The target was a lipocalin-like domain-containing protein from Chitinophagaceae.

Target sequence: MKHTFPFLLAALLLLAITSCSKSDDERGASTAVATSLRSGTWRVTTYSDNGADETTDFNSFTFIFTNSGTVTATNSILTANGTWSTGIDDSKHKLNLNFSSPAFFSEISEDWEIVSQSSTQVSLRHVSGGSGEIDLLVFQKN

Starting minibinder sequence: WFFRFPEYVMERLTPKEQRRLIRMLLESRRRYLEEFGGSEREAYAYLFGLAKEYYLFVMRKRQ

Structure prediction before any mutation:
């Protein structure tokens, strides 16, 4: 009686290997966020500073993220200018924001962890070193 | 030019003072345009004066 077909197991392993070669899935959240942010304009719908809701400090601004890595936040009174980038740091997908002015924009100028994202929403978290304070920032596409 | 003036003023203000100024200017602009029937150009000049007065108030308070 012929009882062995090890080739079927090898074929299943080969299929698993070919499935693992779809590296496009590995370039996930930070790449998807960068693609989404470069399209359209964005507003802040949540900003929380260690549980304190400070959304009204930022929700009057319209944010534009350019392909060149600049970001502007504009309302009827002023424009804030900065830079943005995405990447992986410490095994986490990050959105880095750095506004040069005005000074209160330093509050959102952080290396934000991407918590969740879609084509219309980016949810961010930052944990302050030393104190362990947790900040939340949510962008919503207009 | 408005961004130049607020930028100079903003540099001398703490982040808390900056946030208070911006909220005040946003509400004052809304009221000037909607309640008083002013033009956007006149609102801009009015807000410039308010920012200057706020700056002077803050600087005197620090003394």
């Amino acid at each position: 009686m012929k009882h062995t077909f090890p080739f079927l197991l090898a074929a299943l392993l080969l299929l698993a290997i070919t499935s693992c070669s779809k590296s496009d899935d590995e370039r996930g959240a930070s790449t998807a966020v960068a693609t989404s942010l470069r399209s359209g304009t964005w507003r802040v719908t949540t900003y929380s500073d260690n549980g304190a809701d400070e959304t009204t400090d930022f929700n009057s601004f319209t944010f534009i993220f350019t392909n060149s890595g600049t970001v502007t936040a504009t309302n009827s009174i002023l424009t804030a200018n900065g830079t943005w980038s995405t990447g992986i740091d410490d095994s986490k997908h990050k959105l880095n924001l750095n506004f040069s002015s005005p000074a209160f924009f330093s509050e959102i100028s952080e290396d934000w962890e991407i918590v969740s994202q879609s084509s219309t929403q980016v949810s961010l978290r930052h944990v302050s070193g030393g104190s362990g304070e947790i900040d939340l920032l949510v962008f919503q596409k207009n | 030019w408005f961004f130049r003036f607020p930028e100079y003023v903003m540099e001398r203000l703490t982040p808390k003072e900056q946030r208070r100024l911006i909220r005040m200017l946003l509400e004052s602009r809304r009221r000037y345009l909607e309640e008083f029937g002013g033009s956007e150009r006149e609102a801009y000049a009015y807000l410039f004066g308010l920012a200057k007065e706020y700056y002077l108030f803050v600087m005197r308070k620090r003394q």

All structures and binding outcomes described here were computed, and none was measured.

## Mutant 1: Y32F

The binder's Y32F mutant was predicted to interact more weakly than the starting design, which remained the current lead. The replacement removed a hydroxyl group from an aromatic side chain in helix 2. Neither design could be placed reliably on the target, so no contact explained the decline.

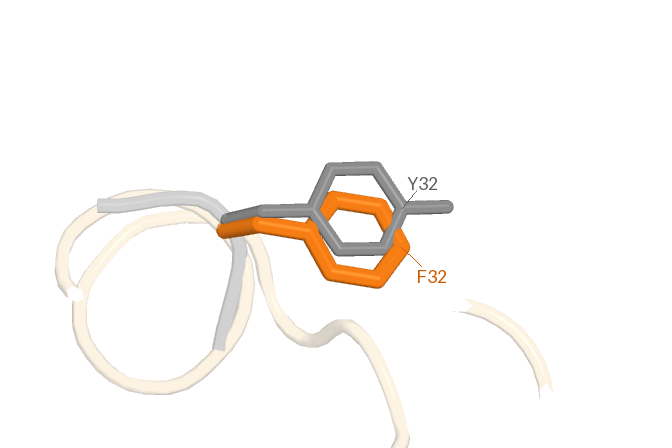
Y32F is shown with no target residue near enough to draw; close-ups show old side chains in gray, new ones in orange and target residues in blue. The close-ups each come from a single predicted structure, whose polar contacts are dashed; the description keeps to bonds found in a majority of the models.

## Mutant 2: R19Q

Computed against the current lead, R19Q was negative for binding and was dropped. It exchanged a positive charge in binder helix 2 for a shorter, neutral amide. The binding position was uncertain with either residue.

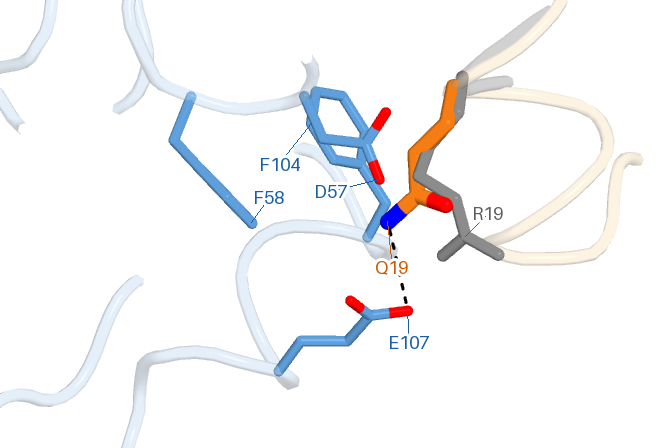
R19Q is shown with target D57, F58, F104 and E107.

## Mutant 3: R19W

The modelled interface of R19W was likely worse than that of the current lead. A bulky aromatic ring at this position also failed to settle the binder on the target. Both replacements removed the arginine's charge, which may have mattered, but no dependable contacts supported that inference.

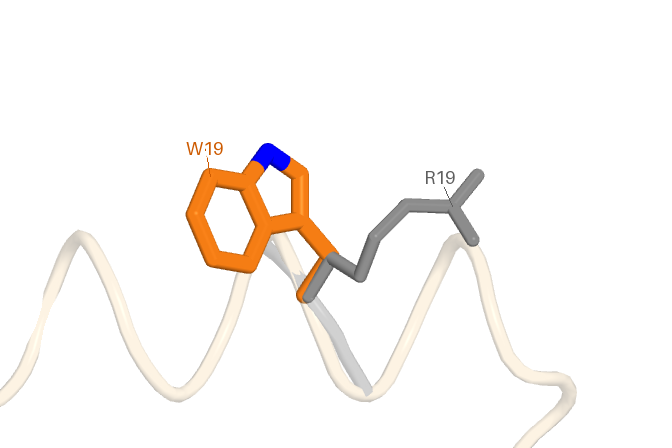
R19W is shown with the old binder laid onto the new pose and no target residue in range.

## Mutant 4: R23K and L25I

With R23K and L25I, the binder's predicted hold on the target loosened, and the pair was discarded. These conservative helix 2 replacements kept a positive charge and a hydrophobic side chain, respectively. Docking remained unresolved, and their effects could not be separated.

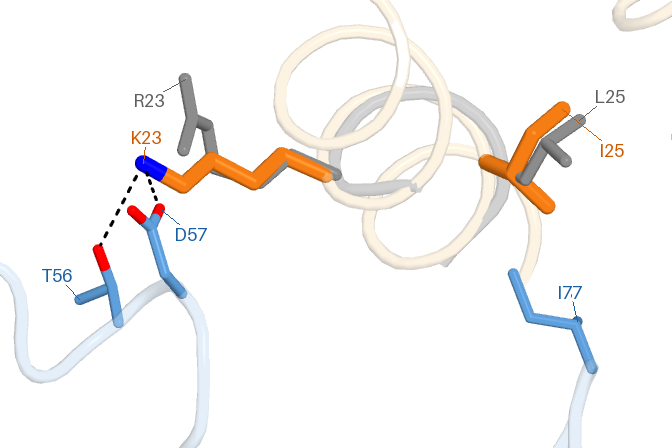
R23K and L25I are shown with target T56, D57 and I77.

## Mutant 5: M10E

M10E was expected to make the binder less potent at binding than the current lead. It put a negative charge in place of a flexible hydrophobic side chain in helix 1. With no trustworthy arrangement of the complex before or after, the cause was unclear.

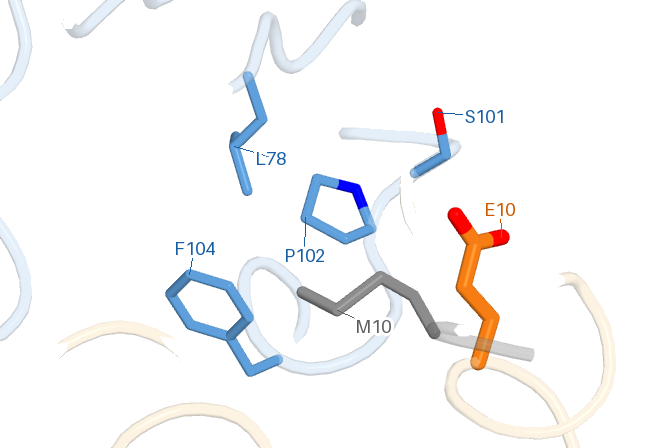
M10E is shown with target L78, S101, P102 and F104.

## Mutant 6: F3W and M10Q

The combination of F3W and M10Q hurt predicted binding and was not kept. It enlarged an aromatic ring in binder helix 1 and made position 10 polar but uncharged. The binder's placement stayed uncertain, and neither replacement could be blamed individually.

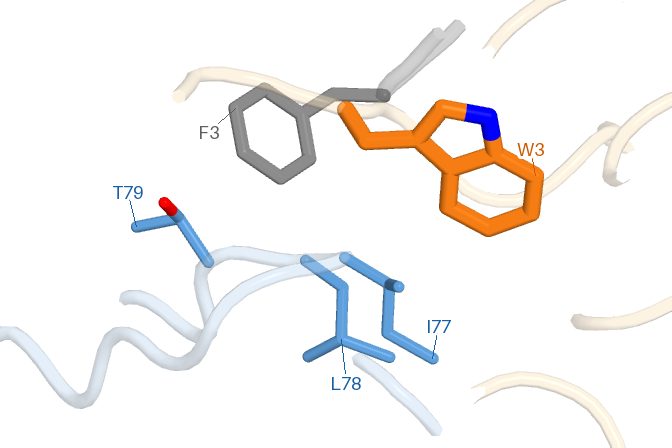
F3W is shown with target I77, L78 and T79.

## Mutant 7: Q18M and R23Y

The modelled interaction of the Q18M and R23Y mutant lost strength against the current lead. Binder helix 2 gave up an amide and a positive charge for more hydrophobic side chains. This did not produce a well-defined complex, so there were no reliable contacts to compare.

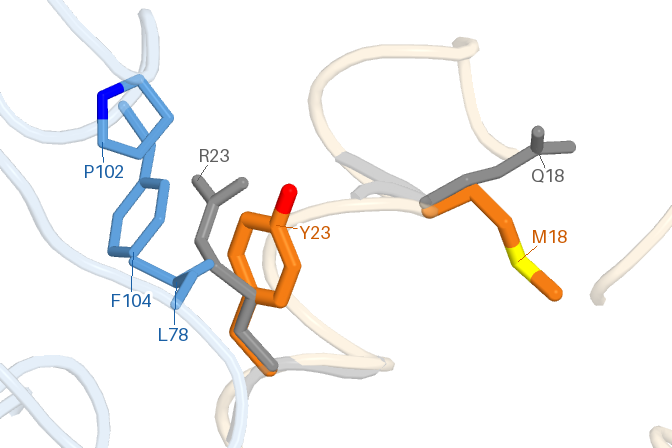
Q18M and R23Y are shown with target L78, P102 and F104, with the old binder laid onto the new pose.

## Mutant 8: R29Y

For R29Y, the computed effect on binding was unfavorable relative to the current lead. An aromatic ring replaced a long, charged side chain in helix 2, but where the binder sat on the target remained in doubt.

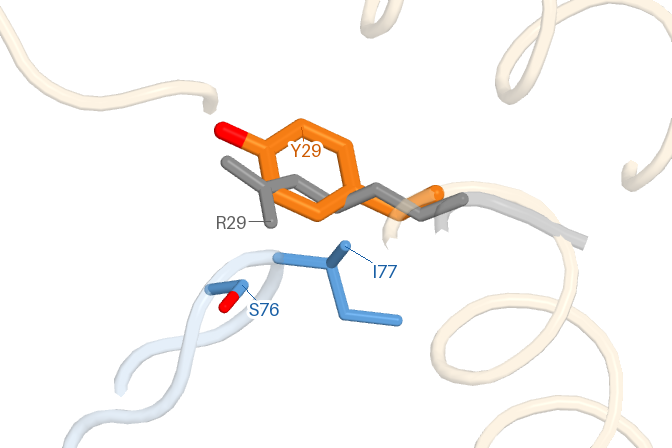
R29Y is shown with target S76 and I77.

## Mutant 9: L33Y

L33Y gave a predicted interface that was likely poorer than the current lead's. The larger, more polar side chain in helix 2 left the binder without a settled position, and the starting design was again retained.

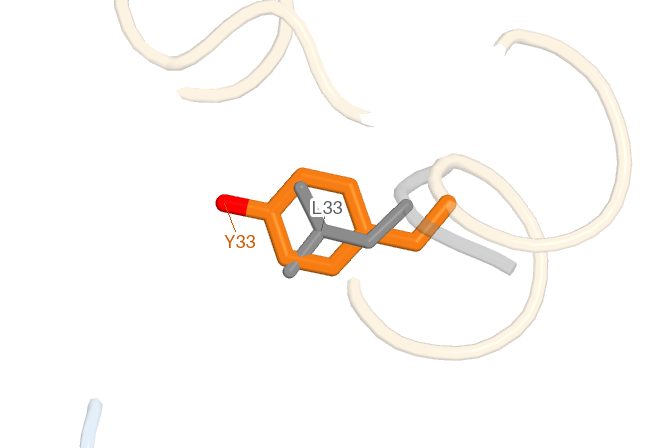
L33Y is shown with no target residue close enough to draw.

## Mutant 10: Y44R

With Y44R, the predicted hold on the target tightened greatly, and this mutant became the current lead. The binder now adopted a credible pose, yet R44, in helix 3, made no consistent contact with the target. Contacts at this position therefore did not explain the gain. Exchanging an aromatic ring for a flexible, charged side chain may have acted indirectly, through the binder's own packing or overall charge.

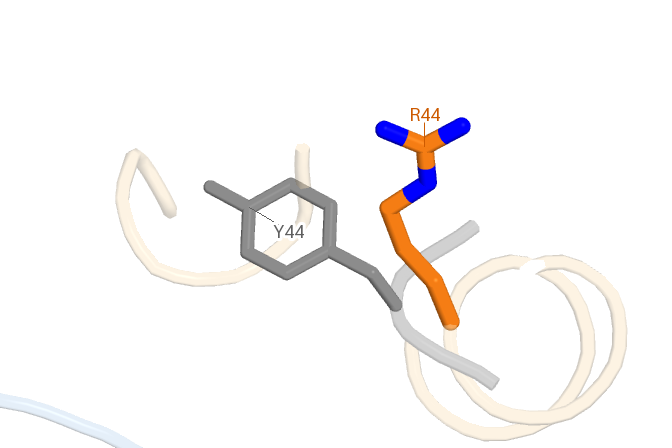
Y44R is shown with no target residue in range.

## Mutant 11: L25I

L25I was predicted to leave the binder far less potent at binding than the current lead, and was rejected. Binder L25, in helix 2, had rested against I77 in a target loop, whereas the mutant could no longer be placed reliably. Isoleucine is as large as leucine but branches nearer the backbone and is less favorable in helices. The result suggested that this position required a particular shape as well as hydrophobicity.

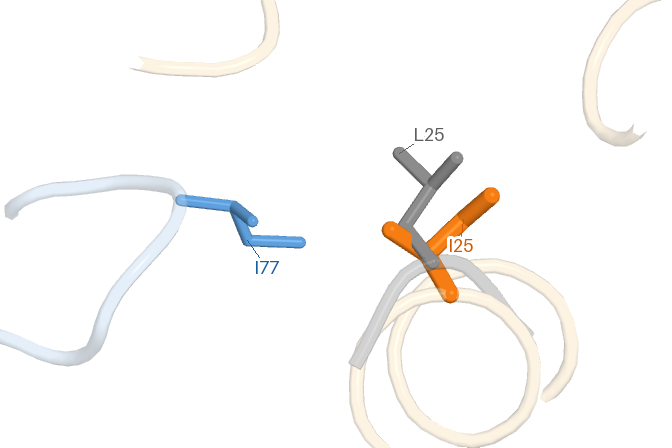
L25I is shown with target I77.

## Mutant 12: F3H and I22F

Together, F3H and I22F severely hurt predicted binding and were not carried forward. In the current lead, binder F3 in helix 1 grazed target I77, while binder I22 in helix 2 lay against target I77 and L78. The mutant lost that defined pose. Phenylalanine may have crowded the loop, or histidine at position 3 may have been too polar for it, but the pair could not distinguish these possibilities.

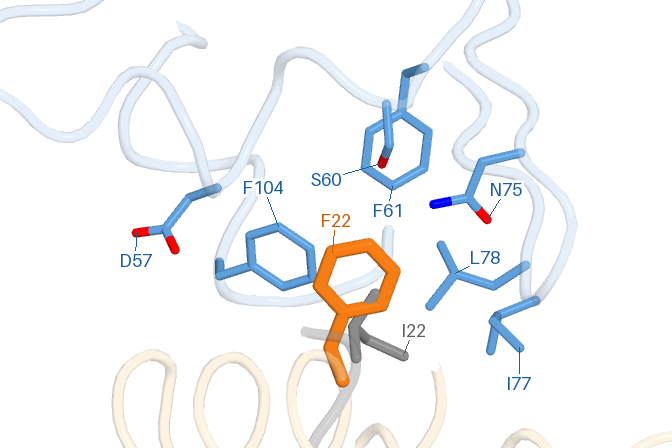
I22F is shown with target D57, S60, F61, N75, I77, L78 and F104.

## Mutant 13: L25A and R29E

The L25A and R29E mutant's computed interaction was much weaker than the current lead's, and it was discarded. Binder L25 had contacted target I77, and binder R29 had leaned on target S76; afterward, the placement was unreliable. Alanine removed most of the hydrophobic side chain, while glutamate shortened position 29 and reversed its charge. The loss was consistent with a need for leucine at position 25, although R29E could also have contributed.

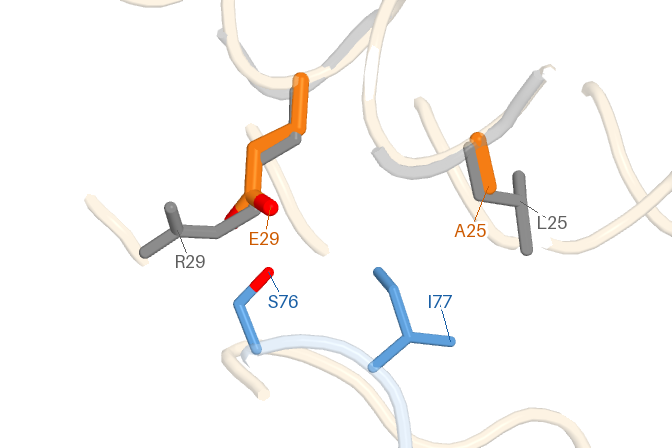
R29E and L25A are shown with target S76 and I77, with the mutant laid onto the earlier design's pose.

## Mutant 14: F3L and P15D

Computed against the current lead, F3L with P15D was strongly negative for binding and was set aside. Binder F3 had only brushed target I77, but binder P15, in helix 2, had sat against A103 and F104 in a target helix. The mutant had no dependable pose. A charged aspartate would plausibly suit that nonpolar patch poorly, though the loss of the ring at position 3 was not tested separately.

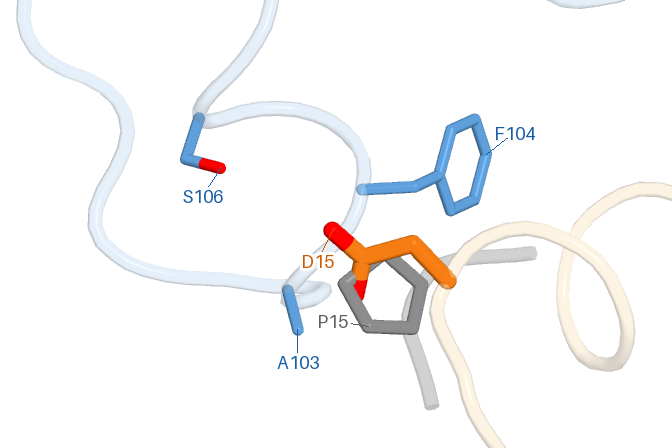
P15D is shown with target A103, F104 and S106.

## Mutant 15: P6V and I22H

The modelled interface of P6V with I22H was likely far better than that of the current lead, and both replacements were adopted. Binder H22 retained the isoleucine's contacts with target I77 and L78, added packing against target F61 and formed a hydrogen bond to target N75. Histidine's flat ring and polar nitrogens appeared to suit this partly polar site.

In binder helix 1, P6 had made no persistent target contact, whereas V6 lightly touched target I77 and L78. Binder F2 also gained packing against I77, and binder F3 against L78. Removing the proline may have let this helix settle closer to the loop, but the gain could not be assigned to either replacement alone.

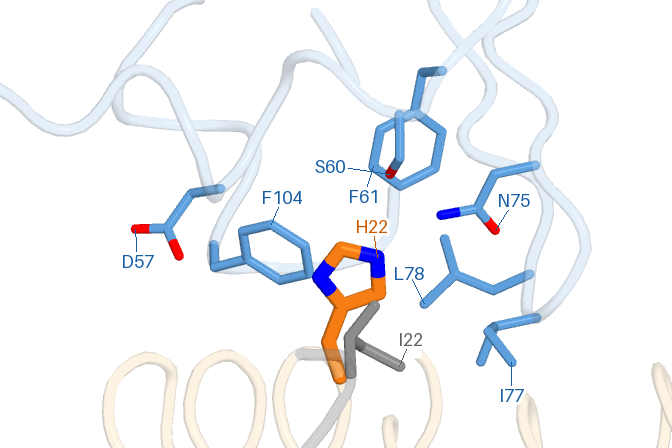
I22H is shown with target D57, S60, F61, N75, I77, L78 and F104.

## Mutant 16: R4E

With R4E, the predicted hold tightened further, and the mutant became the current lead. Neither residue at this helix 1 position made steady contact with the target, and binder H22 lost its packing against target L78, so the contacts did not account for the improvement. Glutamate near a helix's N-terminus can be stabilizing, which offered one possible explanation.

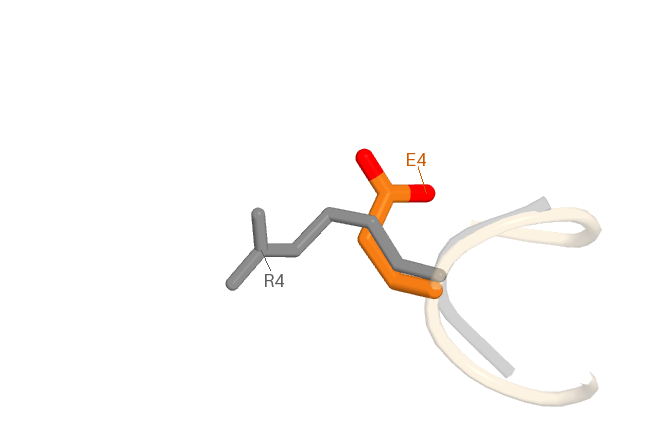
R4E is shown with no target residue near enough to draw.

## Overall best design

The best design carried R4E, P6V, I22H and Y44R. It had a confidently modelled interface and was predicted to bind far better than the starting design.

Final sequence: WFFEFVEYVMERLTPKEQRRLHRMLLESRRRYLEEFGGSEREARAYLFGLAKEYYLFVMRKRQ

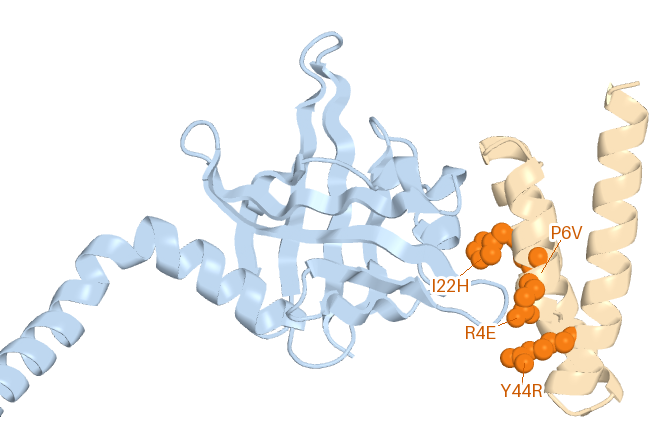
The final complex is shown with the target in pale blue, the binder in pale orange and side chains that differ from the start as orange spheres.

## What the predictions favored

The predictions favored hydrophobic side chains around the target's S76–L78 loop. Binder F2, F3, L25 and L26 all packed against I77, with F3 also reaching S76 and L78, and L26 reaching S60. Binder R29 rested on target S76. At position 22, the favored design had a ring that could both pack against target F61 and I77 and hydrogen-bond to N75.

At target A103 and F104, it presented a compact, nonpolar P15 and the amide of Q18, which hydrogen-bonded to their backbone. Positive side chains met the acidic residues: binder R19 formed salt bridges with target D57 and E107 while packing against F104, and binder R23 also paired with D57. Away from the interface, R44 and E4 were preferred, for uncertain reasons.

The clearest replacement to avoid was L25I. The predictions also strongly disfavored F3H with I22F, L25A with R29E, and F3L with P15D, although only as pairs.